User: What surface does this nanobody cover on its target, an FtsK gamma domain-containing protein from Acinetobacter?

Target: MQNNEDLLQQAILFVQEVEHISVSSLQRKFLIGYQQANKLLECLIEDKICAVDFTPHYGHLVYKQGVSDAKNT

Starting nanobody: EVQLVESGGGLVQAGGFLRLSCELRGSTFSVDDLAWFRQAPGKEREFVAGMDIFIPSAEFVKGRFTISRDNAKSTVYLQMSSLKPEDTAIYFCARLRGIFASTSPSDYSYWGRGTQVTVSS

Predicted complex (target, then binder):
């Protein structure tokens, strides 16, 4: 059975690899339809992972966080 | 800030009806992912009905409740009819967090404060 929490975690990790995301980039990465990708993008915006505004020609700016082990605060 | 605000609860006699409202505030996002849950005293929250057409309403509903929307008001409604004393509960609105259909409360966020429905015999 598919798990929303696992997908959201995978999406958060994926977006750290790029500077901008869009509905199209999420569709391609996760092989999902437009409405599903749009909802995934909404979740990322709500979590403050990326900007709500669309940057023309680039997409939604990803707010970068450093990669660290579980003990880094 | 995203907020869900329930209203429309109250005291009603068995066989009566109520319409609950859930307004999505602080967001331009669609109400497509909103759902109704309920919680009776001493029980766990349980799914009632949702905007996702591929999720059937809970079996205890048995066609008595209808979910609908008003996009201009960013509002989802739960039209309740043929109410029974066992429908007495706090009714909550929540938004699905993720892309897969679910009736599990753990997949929902932005829970409202709820609106009390009390059905007397």
């Amino acid at each position: 059975m598919q798990n929303n929490e696992d997908l959201l975690q995978q999406a958060i990790l994926f977006v750290q690899e790029v500077e901008h995301i869009s509905v199209s980039s999420l569709q391609r990465k996760f092989l999902i339809g437009y409405q599903q990708a749009n909802k995934l993008l909404e979740c990322l915006i709500e979590d403050k992972i990326c900007a709500v505004d669309f940057t023309p020609h680039y997409g939604h700016l990803v707010y970068k966080q450093g990669v660290s082990d579980a003990k880094n605060t | 800030e995203v907020q869900l605000v329930e209203s429309g609860g109250g005291l009603v006699q068995a066989g009566g009806f109520l319409r609950l409202s859930c307004e999505l505030r602080g967001s331009t996002f669609s109400v497509d992912d909103l759902a109704w849950f309920r919680q009776a005293p001493g029980k766990e929250r349980e799914f009632v009905a949702g905007m996702d057409i591929f999720i059937p309403s809970a079996e205890f509903v048995k066609g008595r409740f209808t979910i609908s929307r008003d996009n201009a008001k960013s509002t989802v409604y739960l039209q309740m009819s043929s109410l029974k004393p066992e429908d007495t509960a706090i009714y909550f609105c929540a938004r699905l967090r993720g892309i897969f259909a679910s009736t599990s409360p753990s997949d929902y966020s932005y829970w409202g404060r709820g609106t009390q429905v009390t059905v007397s015999s």

Expert: It covers a mostly helical patch. Numbering each chain sequentially, without an antibody scheme, the target offers hydrophobic L7, L8 and L40, positive K39, and acidic E42, E46 and D47. The nanobody meets them with F29 and D33 in CDR1 and with much of CDR3. All structures and outcomes here are computed, and none is confirmed by experiment.

User: What do the CDR3 swaps G98D and F100I do?

Expert: They are predicted to impair binding severely, leaving no reliable placement. The binder's G98 sits at the edge of contact with target K39 and C43, while F100 lies against Q2, N3, N4 and L7. Crowding by aspartate or loss of the ring could be responsible.

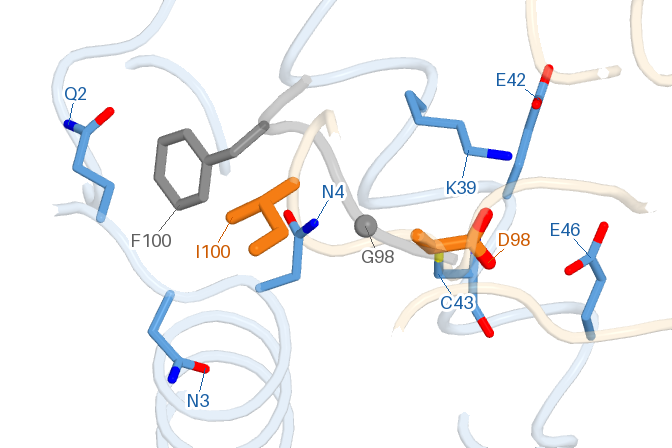
G98D and F100I laid onto the earlier pose near target N4, K39 and C43, with old side chains gray, new ones orange and target residues blue. Here and below, any dashes link polar atoms that lie close in one sampled model; only those that persist from model to model count as bonds in the text.

User: What about D33V with I99L?

Expert: This mutant is predicted to impair binding greatly, and its pose is uncertain. Valine cannot keep D33's salt bridge to target K39. Leucine branches differently from I99, which nestles among target L7, I32, Q36, K39 and L40, so it may fit less well.

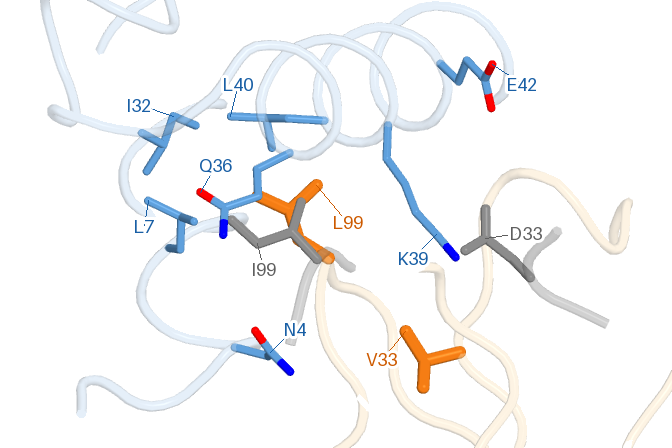
D33V and I99L with target L7, K39 and L40.

User: And R97V with G98D?

Expert: The pair is predicted to impair binding badly. The binder's R97 touches target L8 and forms a salt bridge with D47, which valine cannot do. Aspartate again replaces glycine, but without a credible complex the blame cannot be divided.

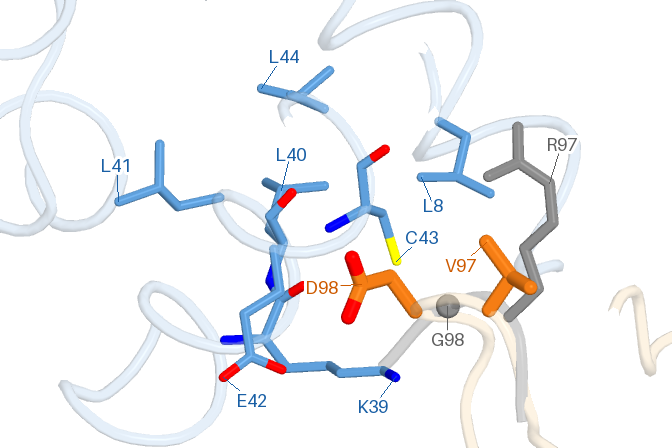
R97V and G98D laid onto the earlier pose near target L8, K39 and C43.

User: How does L96N with R97M fare?

Expert: It is predicted to impair binding heavily, with no settled arrangement. Methionine is long but uncharged, forfeiting the bridge to target D47. L96 hydrogen-bonds to target K39 through its backbone, so any harm from asparagine may come through loop shape.

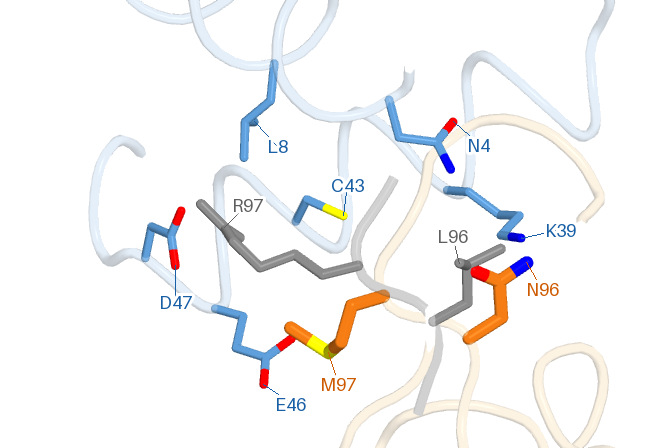
L96N and R97M with target K39 and D47.

User: What happens with F29V and I99F?

Expert: Together they are predicted to impair binding sharply, and docking becomes unreliable. Valine offers less surface than the F29 ring resting on target E42 and E46. Phenylalanine may also be too bulky for I99's place by target L7 and L40.

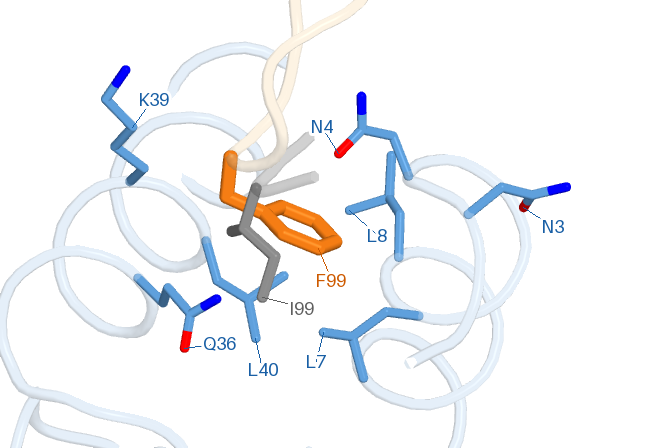
I99F with target L7, K39 and L40.

User: What about D33R with R97H?

Expert: This mutant is predicted to improve binding and becomes the best design so far. D33 paired with target K39 but sat near the like-charged E42. R33 still touches K39 and forms salt bridges with E42 and E46, which plausibly suits this acidic patch better.

H97 keeps contact with target L8, adds C43, and trades the salt bridge to D47 for a hydrogen bond. Elsewhere, binder V2 reaches E46 and R95 is no longer close to the positive K39, though L96 loses its bond to K39 and I99 its contact with I32. Both swaps carry forward, with neither credited alone.

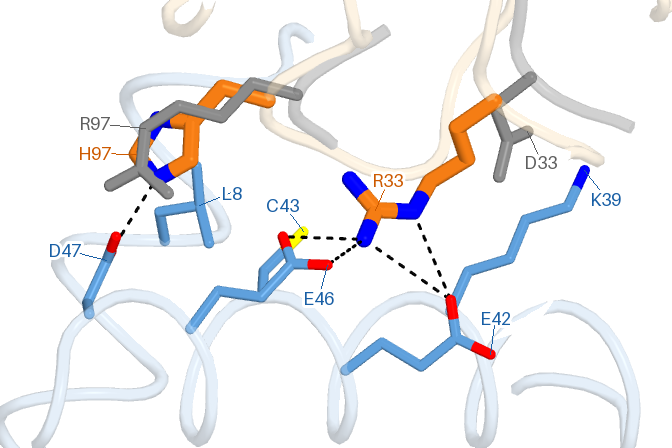
D33R and R97H with target K39, E42, E46 and D47.

User: On that background, what do R95Y and D107M do?

Expert: They are predicted to impair binding drastically, yielding no trustworthy complex. The binder's D107 only grazes target N4, whereas R95 forms salt bridges with E42 and E46. Replacing that charge with tyrosine seems the likelier cause.

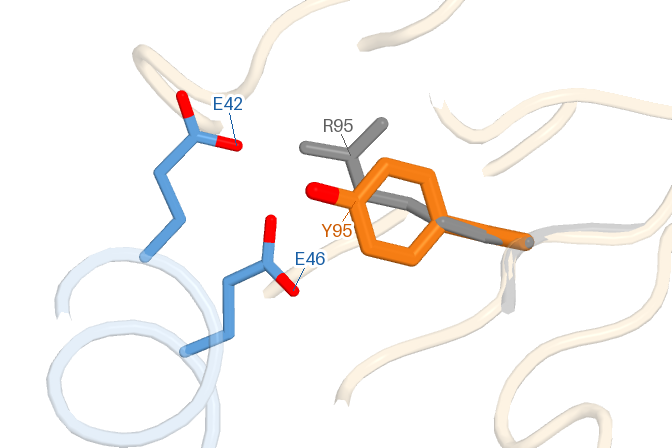
R95Y laid onto the earlier pose beside target E42 and E46.

User: And S27D with L96E?

Expert: These swaps are predicted to impair binding greatly, with the placement left in doubt. Binder S27 skims target E46, and L96 now only brushes N4 and C43. Little direct contact is at stake, but two added negative charges may be repelled by the acidic surface.

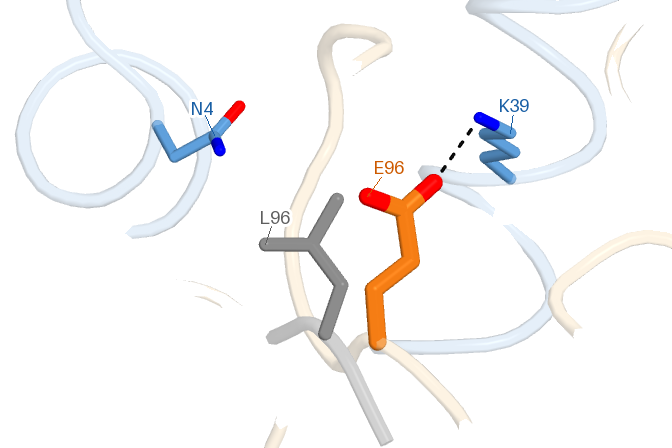
L96E with target N4 and K39.

User: How about F29N with D107K?

Expert: The mutant is predicted to impair binding severely and finds no dependable pose. F29 now spreads over target E42, I45 and E46, which small, polar asparagine would probably cover poorly. D107's faint contact with target N4 says little about lysine's effect.

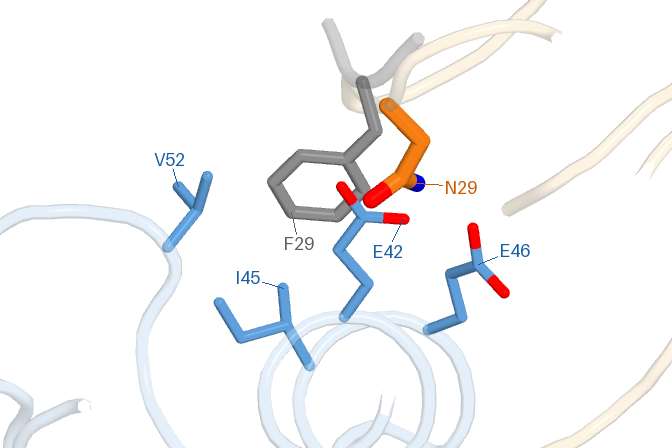
F29N laid onto the earlier pose near target E42, I45 and E46.

User: What if R33D restores the aspartate, alongside F100L?

Expert: That is predicted to impair binding by a wide margin, with no clear docking. Aspartate gives up R33's bridges to target E42 and E46. Leucine stays hydrophobic but lacks the flat face that F100 presents to the target's N-terminal residues.

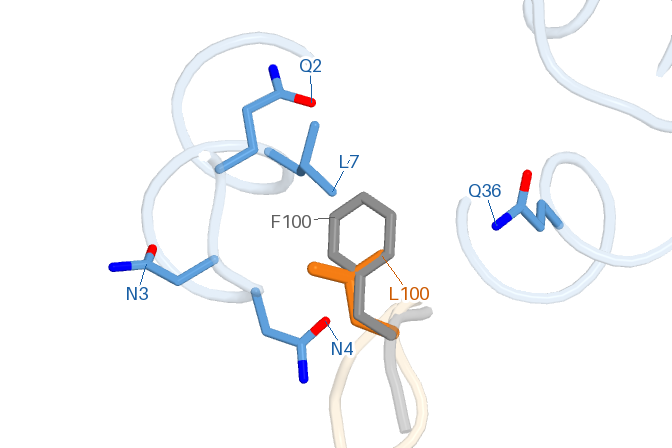
F100L with target Q2, N3, N4 and L7.

User: What do R33N and L96N do?

Expert: They too are predicted to impair binding heavily, leaving the complex ill-defined. Asparagine at 33 lacks the charge and reach for bridging target E42 and E46. L96N, at a position with little contact, has now appeared in two poor mutants, though never alone.

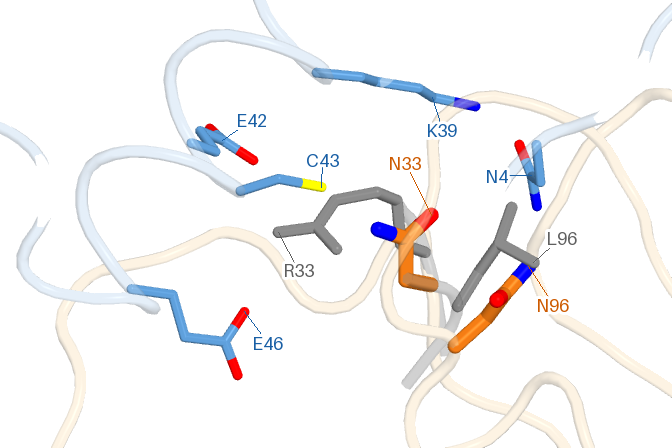
R33N and L96N with target N4, E42 and E46.

User: And R33Q with F100L?

Expert: This combination is predicted to impair binding badly, again without a convincing pose. Glutamine is longer than asparagine but still cannot form salt bridges with target E42 and E46. The F100 ring beside target L7 goes too, so either loss could matter.

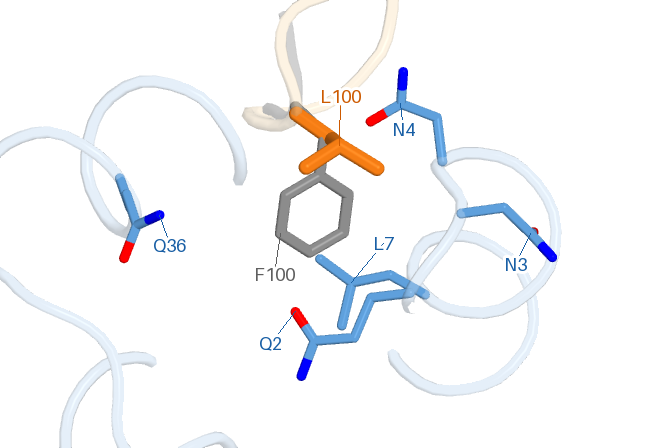
F100L laid onto the earlier pose near target Q2, N3, N4 and L7.

User: What about G98F with F100T?

Expert: Moving the ring this way is predicted to impair binding drastically, and no binding mode is credible. Phenylalanine may crowd the space G98 leaves near target L8, K39 and C43, while threonine would cover much less of target Q2 through L7.

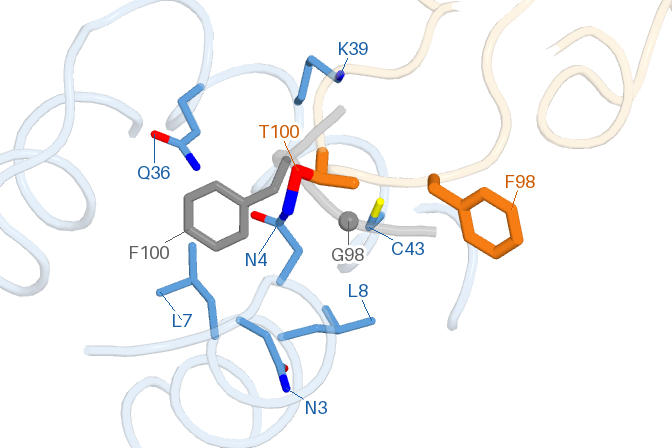
G98F and F100T with target N4, L7, L8 and C43.

User: What does S27Y do by itself?

Expert: It is predicted to improve binding, and joins the best design so far. Serine hardly reached target E46, whereas tyrosine rests against V52 in a target loop. Covering that hydrophobic side chain probably explains the gain, even though binder H97 loses contact with C43.

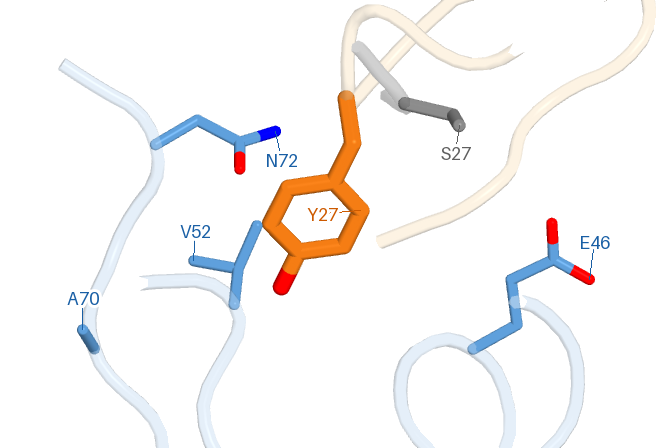
S27Y with target E46 and V52.

User: How does R33K with Y110H fare?

Expert: Although conservative, the pair is predicted to impair binding severely, with no reliable placement. Lysine keeps the charge but may not span target E42 and E46 as arginine's broad tip does. Binder Y110 leans on E46 and hydrogen-bonds to its backbone and to D47, which the shorter histidine might not manage.

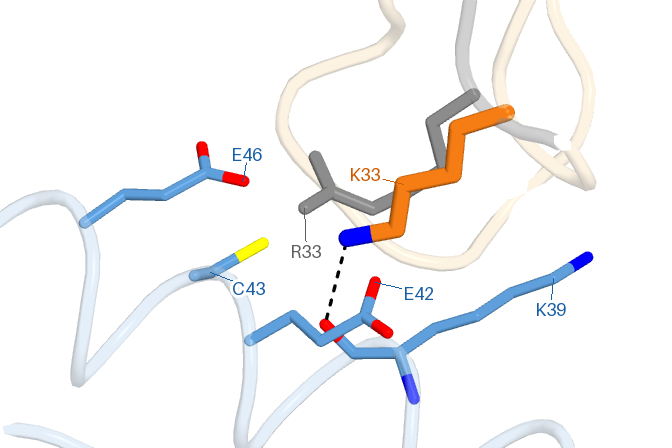
R33K with target K39, E42 and E46.

User: And L34M in CDR1 with F54S in CDR2?

Expert: These swaps are predicted to improve binding, so both enter the best design so far. Neither position touches the target steadily, before or after. Elsewhere, binder E1 gains a salt bridge with target K48, Y27 reaches I45, and the S30 backbone hydrogen-bonds to E42. The loops may settle differently, but the contacts do not show why or which swap matters.

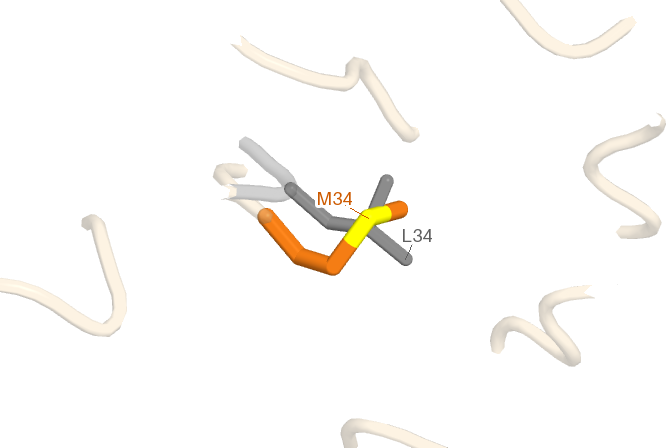
L34M, with no target residue close enough to be drawn.

User: What about L96I with F100W?

Expert: This mutant is predicted to impair binding, though it keeps a defined pose. Tryptophan retains F100's contacts and backbone bond to target N4, while I96 still grazes N4 but no longer C43. R33 loses contact with target C43, R95 lies less closely on E46, and Y110 loses its bond to the E46 backbone. A small shift across the interface may be the cost.

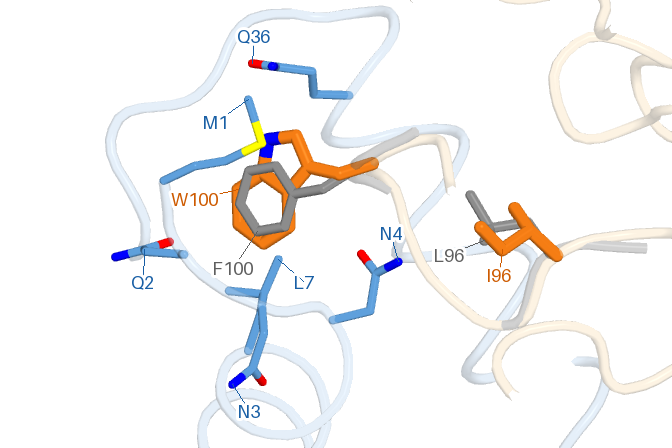
L96I and F100W with target Q2, N3, N4 and L7.

User: Which design is best overall?

Expert: The one carrying S27Y, D33R, L34M, F54S and R97H. It is predicted to improve binding greatly over the start, with a confidently modelled interface.

Final nanobody: EVQLVESGGGLVQAGGFLRLSCELRGYTFSVDRMAWFRQAPGKEREFVAGMDISIPSAEFVKGRFTISRDNAKSTVYLQMSSLKPEDTAIYFCARLHGIFASTSPSDYSYWGRGTQVTVSS

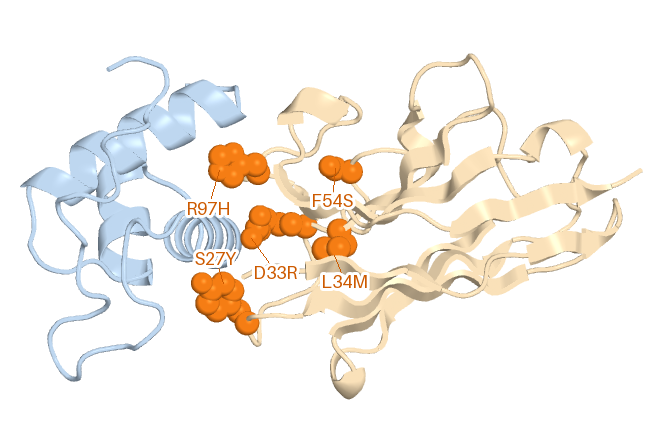
The final complex, with the target pale blue, the binder pale orange and the side chains that differ from the start as orange spheres.

User: So what does this target want from a binder?

Expert: The predictions favor arginines at binder positions 33 and 95, facing target E42 and E46, and a hydrogen-bonding histidine at 97 for D47. Aromatic rings at 27, 29 and 110 cover the area around E46, with the first two reaching I45 and V52. Tyrosine at 27 is the only gain traced to a single swap. Across the site, I99 fits against target L7 and L40 and F100 covers the N-terminal residues, both bonding to N4 through their backbones. M34 and S54 seem to help indirectly, as a pair.

The predictions discourage adding negative charge near the acidic patch, replacing either arginine, putting a side chain on G98, reshaping I99, or shrinking the rings at 29, 100 and 110. Those warnings all come from paired swaps, so each position's share remains an inference.